Recognition of the bacterial protein F102 by a nanobody

The target is F102, a bacterial protein, possibly represented here by a single domain. Its binding site combines a largely hydrophobic patch between helices and a strand, a rim of lysines, and an adjoining loop.

Target sequence: MMRDMDLIRLIVLKVDQNDPNGPIEGYTKDEIKYNCMQAIEMGLLKGKVLKDSRRSTPVPANVLLEDLTPAGHDFIDGIQSESNWHKVKDYLLAGGKQITIETIKAAIRALFGAS

Starting nanobody: QVQLVESGGGLVQAGGSLRLSCAVSGRTVSYLNLGWFRQAPGKEREFVAGIYGSDGSTYVADSAKGRFTISRDNAKNSVYLQMDSLKPEDTALYYCAAAWVLGGEHFTRPEEYLYWGQGTQVTVSS

Predicted starting complex, target first:
Amino acid sequence: MMRDMDLIRLIVLKVDQNDPNGPIEGYTKDEIKYNCMQAIEMGLLKGKVLKDSRRSTPVPANVLLEDLTPAGHDFIDGIQSESNWHKVKDYLLAGGKQITIETIKAAIRALFGAS
Amino acid sequence: QVQLVESGGGLVQAGGSLRLSCAVSGRTVSYLNLGWFRQAPGKEREFVAGIYGSDGSTYVADSAKGRFTISRDNAKNSVYLQMDSLKPEDTALYYCAAAWVLGGEHFTRPEEYLYWGQGTQVTVSS
Repeated sequence: MMRDMDLIRLIVLKVDQNDPNGPIEGYTKDEIKYNCMQAIEMGLLKGKVLKDSRRSTPVPANVLLEDLTPAGHDFIDGIQSESNWHKVKDYLLAGGKQITIETIKAAIRALFGAS
Repeated sequence: QVQLVESGGGLVQAGGSLRLSCAVSGRTVSYLNLGWFRQAPGKEREFVAGIYGSDGSTYVADSAKGRFTISRDNAKNSVYLQMDSLKPEDTALYYCAAAWVLGGEHFTRPEEYLYWGQGTQVTVSS
């Protein structure tokens, strides 16, 4: 199971908008749980990860959500729309950059003149 | 932050009914998995009934099947436990619990809930 920045964006959006309308279209429950855990480890979300101690699996048994962190708010700023997200990804790929929190912030500043 | 406030507990005769309420603030109730737990003297806290935020489906523990019904009122942001055919064995402190979860499963264990109320006492006399 690999970190998915498209899914992490959707998760952070749902938490930011206080709108966790069940499953996120196109993703499994395991993918969502894993990426919620990744978002917590990356400092974007606050919550509690419940590990499955009975199995050797990268997917947590559950992830209990609390809130967005200040870094989570900063992360989602400027990429709330699908159109802007695609522009940011295209910009980073064209520049040979990895998609990370820091490169996303830099891309937002370059593309949109964000403050 | 999510806060849960239980009400509706009291003293009732065996065979009677009570309706517990759990008022939820800080999150829309339909975004939360919610459950009722109870703890009788000398016993561990046990799951009674739960309702999933995502689809509103419910699950009731075997000890309460056919007698207890969990329901949700989105307009009042509240969850209810209707308790019918009450028995002295139902005497306990009843807790409302909640978790905000994306993609979760059944949650019948206390460690799977993040937010808890202070509890409301139900006493069933014989």

Residues are numbered sequentially along each chain, without an antibody numbering scheme. All structures and binding changes are computed from modelled interfaces, not measured.

At the start, the nanobody's CDR3 makes most of the contacts. W100 lies against target V15, N18 and L65 and pairs its backbone with that of L65. L102 meets target K14, C36 and L65, and E105 forms a salt bridge with target K29. From CDR1, R27 and Y31 both hydrogen-bond to target N18. Each round mutates the best design so far and is compared with it.

In round 1, following T28→V, L102→H and G103→Q, the complex shows greatly impaired predicted binding. The variant cannot be placed reliably, so its contacts are unknown. Binder T28 and G103 only graze the target, which makes the polar histidine in place of a well-seated leucine the likeliest cause, though this round cannot isolate it.

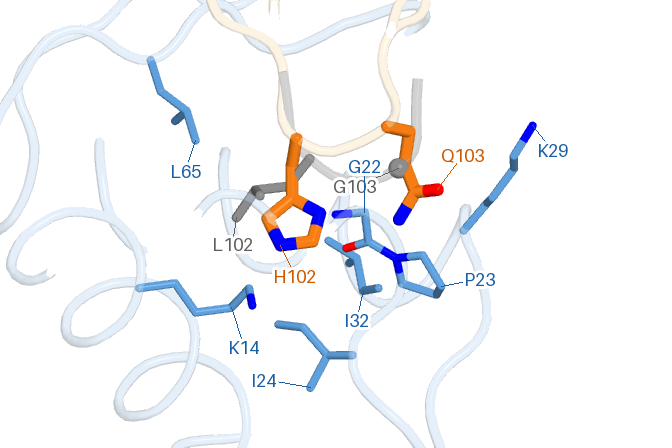
L102→H and G103→Q near target K14, I24, K29, I32 and L65, with old side chains gray, new ones orange and target residues blue. In every panel, a dashed line is a polar contact in that particular model; the text counts only contacts that most of the models share.

Round 2 tests Y31→N, which is classed as affinity-neutral in the prediction. Asparagine keeps the hydrogen bond to the backbone of target N18 and the contact with P20. It gives up the ring's packing against N18 and D19, but the backbones of binder N31 and V101 now bond to target N21, perhaps in compensation. The mutation is not retained.

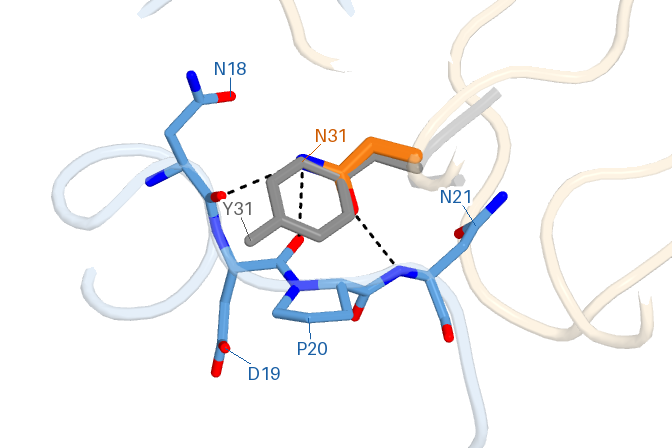
Y31→N beside target N18, D19, P20 and N21.

For Y115→W, in round 3, the predicted outcome is essentially no change in affinity. Tyrosine only brushes target L65 and E66, while the larger indole rests against E66. This added contact seems to be worth little, and tyrosine stays.

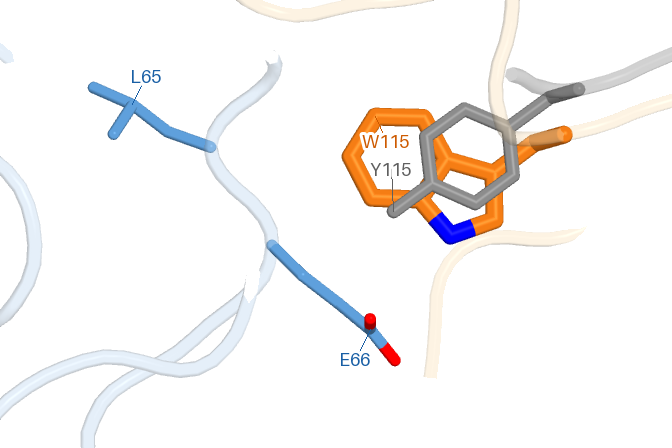
Y115→W beside target L65 and E66.

The round 4 variant, with W100→Q, G103→D and G104→Y, is predicted to bind worse and is dropped. Glutamine preserves the backbone pairing with target L65 and adds hydrogen bonds to the backbones of L65 and E66, but leaves V15 and N18 for P20. D103 reaches target K29, and Y104 reaches target N21. The new contacts may not repay the loss of aromatic cover over V15.

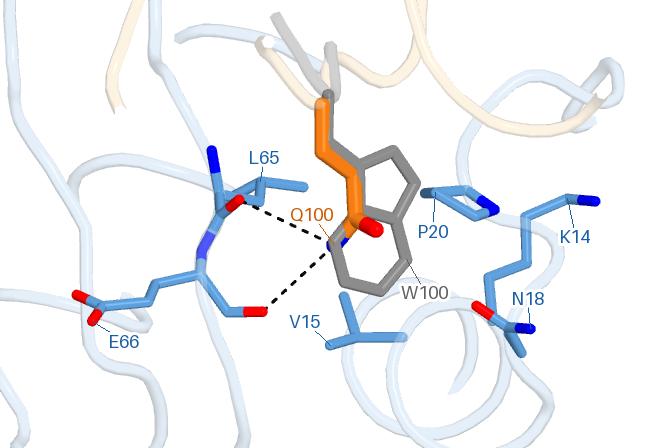
W100→Q among target V15, N18, P20, L65 and E66.

In round 5, the binder with R27→A, L102→F and G103→P should bind far less avidly than the best design so far. No dependable arrangement of the complex emerges. Alanine cannot make arginine's hydrogen bonds to target N18 and E66, phenylalanine may crowd the leucine's site, and proline restricts the backbone. Any of these could contribute.

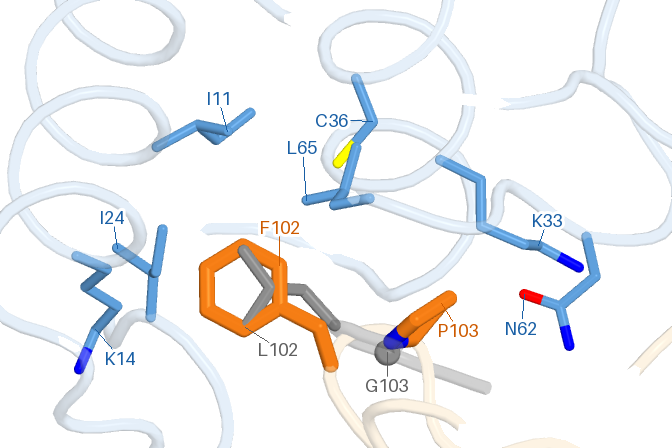
L102→F and G103→P near target I11, K14, K33, C36 and L65.

Following R27→N, Y31→L and L102→R in round 6, modelled binding is severely impaired. N27 still bonds to target N18 but no longer to E66, L31 loses the tyrosine's packing along the target loop, and W100 leaves target V15. R102 makes extensive contacts, including hydrogen bonds to the backbones of target P20 and G22. However, it brings a charge close to target I24, I32, C36 and L65, where shedding water may cost more than those bonds return.

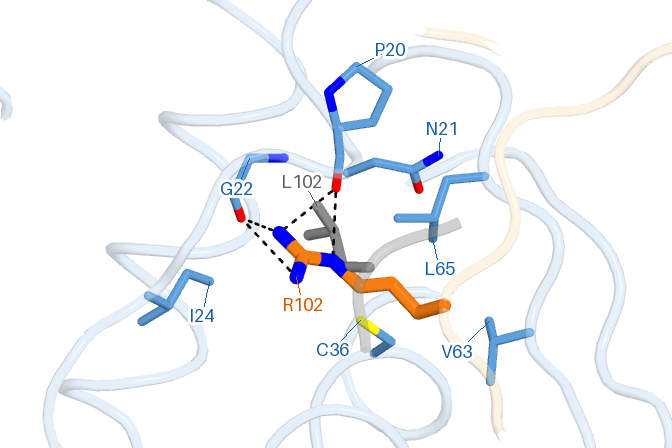
L102→R among target P20, G22, I24, C36, V63 and L65.

Round 7 combines E111→D, E112→M and Y115→L, a mutant computed to be strongly affinity-reducing. Beforehand, E112 lies against target L50, and the other two residues are at the fringe of the interface. Afterwards the binder has no trustworthy placement. Such modest original contacts do not explain so large a loss.

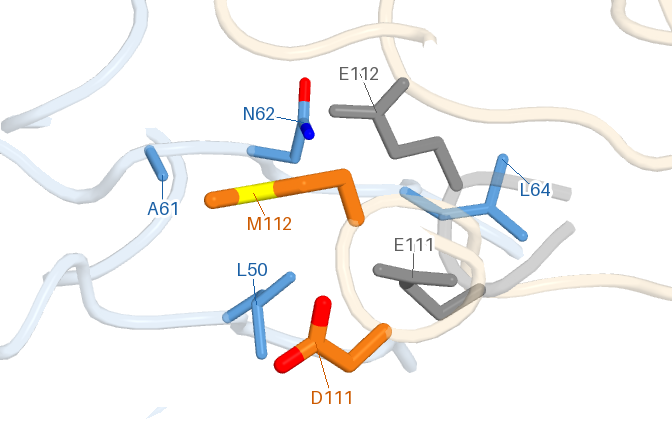
E112→M and E111→D near target L50, A61, N62 and L64.

For Y31→R, F107→V and E112→D, in round 8, the prediction is about the same affinity. R31 forms a salt bridge with target D19, while the shorter V107 and D112 largely withdraw from target N62 and L50, respectively. Gains and losses may cancel, and the starting design stands.

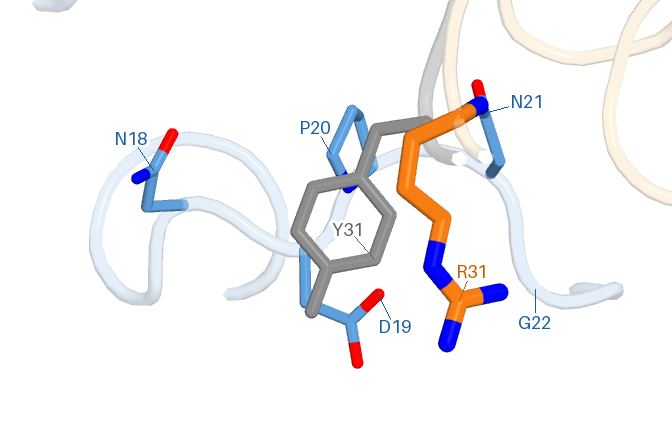
Y31→R beside the target loop from N18 to G22.

The round 9 variant, carrying Y31→F, G104→Q and Y115→R, is expected to bind much worse and is discarded. Phenylalanine lacks the hydroxyl with which Y31 can bond to the backbone of target N18, and the other two positions originally make only faint contact. Without a reliable model of the new complex, the cause remains open.

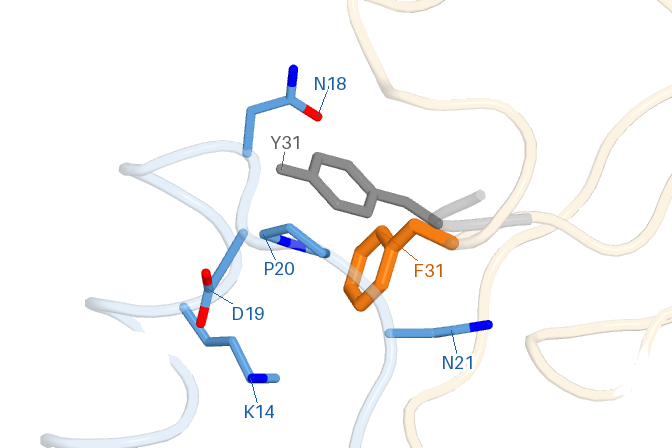
Y31→F near target K14, N18, D19, P20 and N21.

With L114→N, in round 10, the binder should bind about as avidly as the best design so far. Leucine spans target L64 and E66, whereas asparagine keeps only L64. A hydrophobic side chain appears dispensable here, but with no advantage the mutation is set aside.

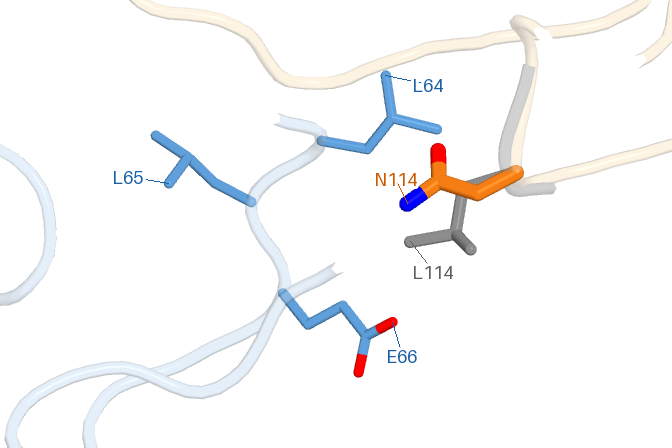
L114→N beside target L64, L65 and E66.

Following G103→D in round 11, predicted binding is roughly unchanged. Aspartate settles against target K29 and I32, which glycine hardly reaches, but forms no salt bridge, and binder L102 loses target C36. There is evidently room for a side chain, although this one is not kept. The result also suggests that G103→D alone does not account for round 4.

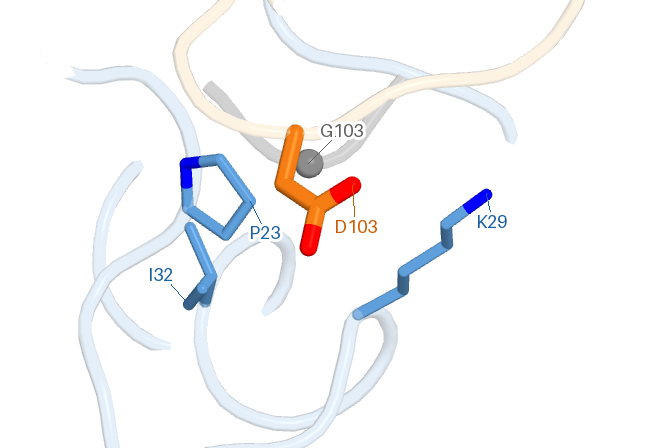
G103→D near target P23, K29 and I32.

Round 12 brings L102→R, E112→I and Y115→R, together classed as strongly affinity-reducing in the prediction. The new contacts cannot be assigned with confidence. As in round 6, arginine replaces the leucine that sits against target C36 and L65, which fits a dislike of charge there. Binder positions 112 and 115 also change in other poorly ranked variants, however, so the blame may be shared.

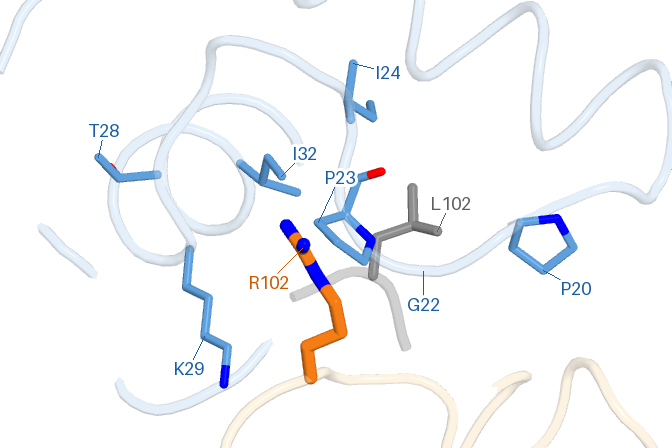
L102→R, laid onto the earlier design's pose, near target P20, P23, I24, K29 and I32.

For S54→I, L102→V and G104→Q, in round 13, the predicted outcome is a loss of affinity. I54 gains contact with target N21 and Q104 with target K29. Valine keeps target C36 and L65 and adds a backbone bond to V63, but no longer reaches K14, and binder Y31 slips off target P20. The shorter, β-branched valine may fill the leucine's site less well.

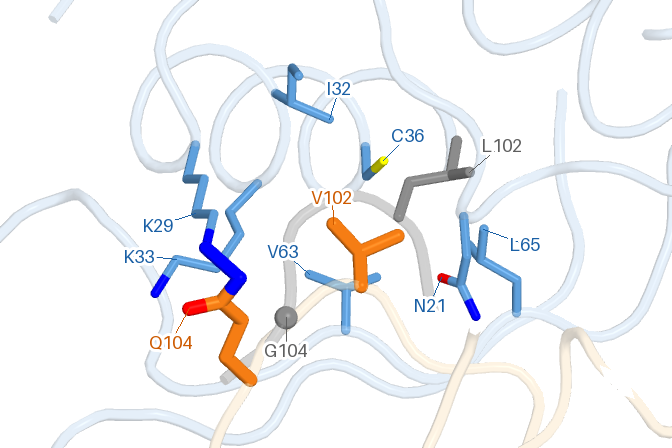
L102→V and G104→Q among target K29, I32, C36, V63 and L65.

The L102→P variant of round 14's successor aside, round 14 itself carries Y31→F, Y113→F and Y115→D, and gives neither gain nor loss in predicted binding. F31 loses the hydrogen bond to target N18 and shifts to P20, N21 and G22. F113 remains at the edge of target L64, and D115 has no lasting contact. None is kept, but the tyrosine hydroxyl at binder position 31 looks dispensable, so its removal is unlikely to explain round 9 alone.

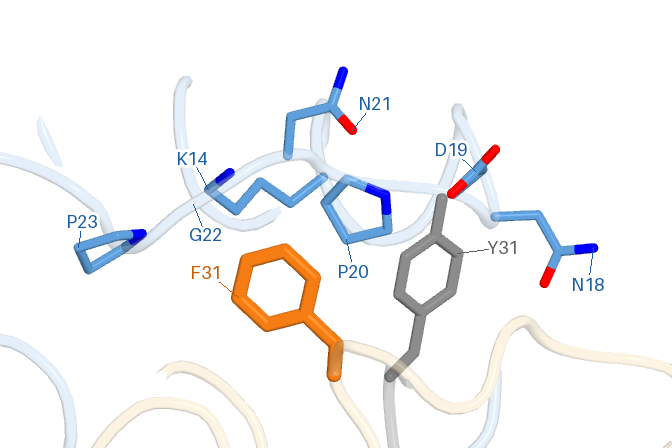
Y31→F near target K14 and the loop from N18 to P23.

In round 15, the binder with L102→P should bind less avidly than the best design so far, which is still the starting sequence. Proline keeps target C36 and L65 and exchanges K14 for I32. This single mutation shows that the position matters in its own right. Leucine's reach, its freer backbone or both probably suit the site better than a compact ring does.

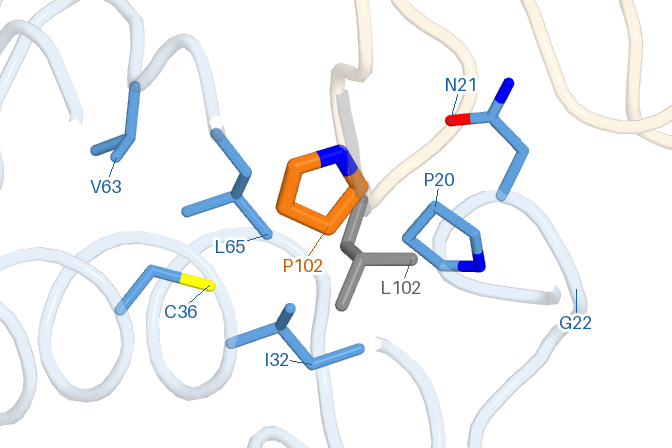
L102→P among target I32, C36, V63 and L65.

Following G103→V in round 16, the complex shows improved predicted binding, and the mutation is carried forward. Where glycine makes only glancing contact, valine nestles against target K29, I32 and K33, and its backbone hydrogen-bonds to N62. Binder L102 moves from target K14 to I32, and F107 gains target L64. Lysines have long hydrocarbon stems beneath their charges, which may explain why valine helps where aspartate is neutral.

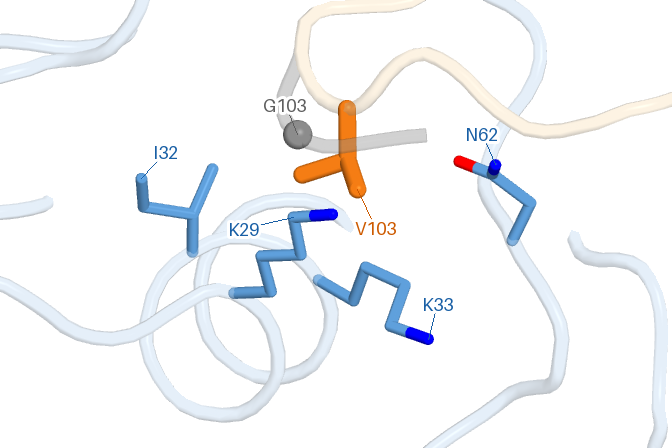
G103→V beside target K29, I32, K33 and N62.

Round 17 adds S30→Q, Y31→S and W100→F, and the mutant is computed to be affinity-enhancing. Phenylalanine keeps target V15 and L65 and the backbone pairing, while shedding the contacts that tryptophan makes with P20 and E66 in the preceding design. S31 holds only target P20, where tyrosine covers D19 to N21, and Q30 just skims N21. Binder R27 gains a bond to the backbone of target V15, and L102 regains target K14. Smaller side chains may let the loops seat better, though no single mutation can be credited. All three are kept.

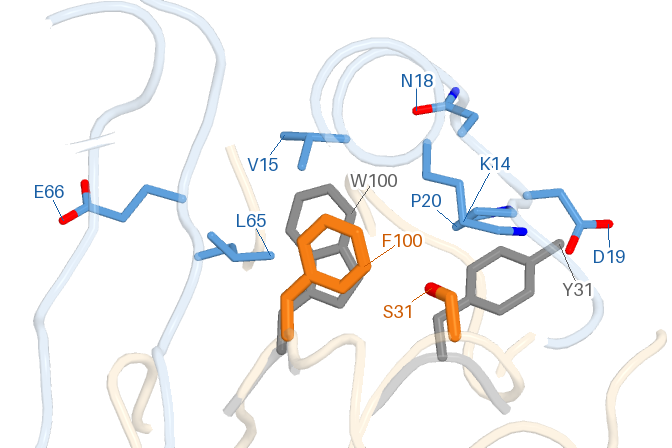
W100→F and Y31→S among target V15, N18, D19, P20, L65 and E66.

For N33→Q, S54→F and G104→N, in round 18, the predicted outcome is a gain of affinity, and all three are retained. In CDR2, S54 scarcely reaches target G22, whereas F54 covers P20, G22 and P23. Binder position 33 stays clear of the target, N104 lightly meets target K29, and V101 gains target N62. Proline rings and exposed glycine backbone make good partners for an aromatic face, so F54 is the most plausible contributor, although it is not tested alone.

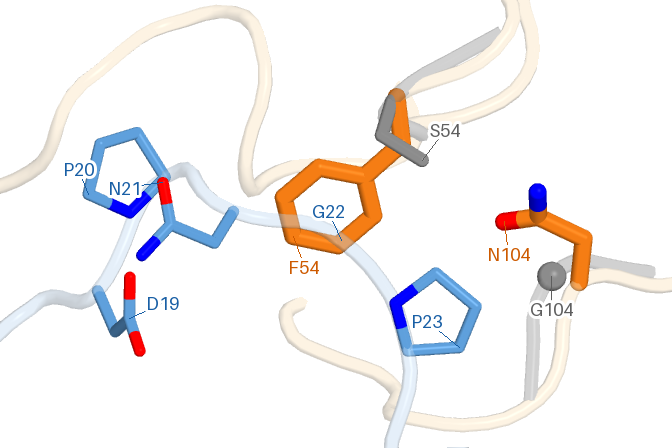
S54→F and G104→N with the target loop from D19 to P23.

This variant is the best design overall and is predicted to bind far better than the start. It carries S30→Q, Y31→S, N33→Q, S54→F, W100→F, G103→V and G104→N, and its interface is modelled with confidence.

Final nanobody: QVQLVESGGGLVQAGGSLRLSCAVSGRTVQSLQLGWFRQAPGKEREFVAGIYGFDGSTYVADSAKGRFTISRDNAKNSVYLQMDSLKPEDTALYYCAAAFVLVNEHFTRPEEYLYWGQGTQVTVSS

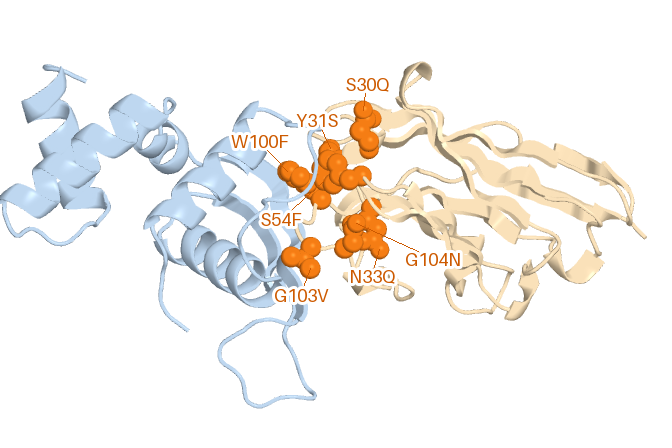
The whole final complex, with the target pale blue, the binder pale orange and side chains that differ from the start as orange spheres.

Against this target, the predictions favor a hydrophobic run in CDR3, held in place by backbone hydrogen bonds to target L65 and N62. It consists of an aromatic residue at 100 over target V15 and L65, valine at 101 against N62 and L64, leucine at 102 among I11, I32, C36 and L65, and a small branched hydrophobe at 103 against K29, I32 and K33. An aromatic ring at binder position 54 appears to extend the interface over the target's P20 to P23 loop. Around this core, binder R27 bonds to the target backbone, E105 pairs with target K33, and F107, E112 and L114 cover the target strands near L50 and L64.

Binder position 31 accepts varied side chains, and 114 tolerates asparagine. The predictions argue most consistently against replacing L102, since every variant that does so fares worse. Less certainly, they also disfavor a polar residue at 100 and changing 112 and 115 together.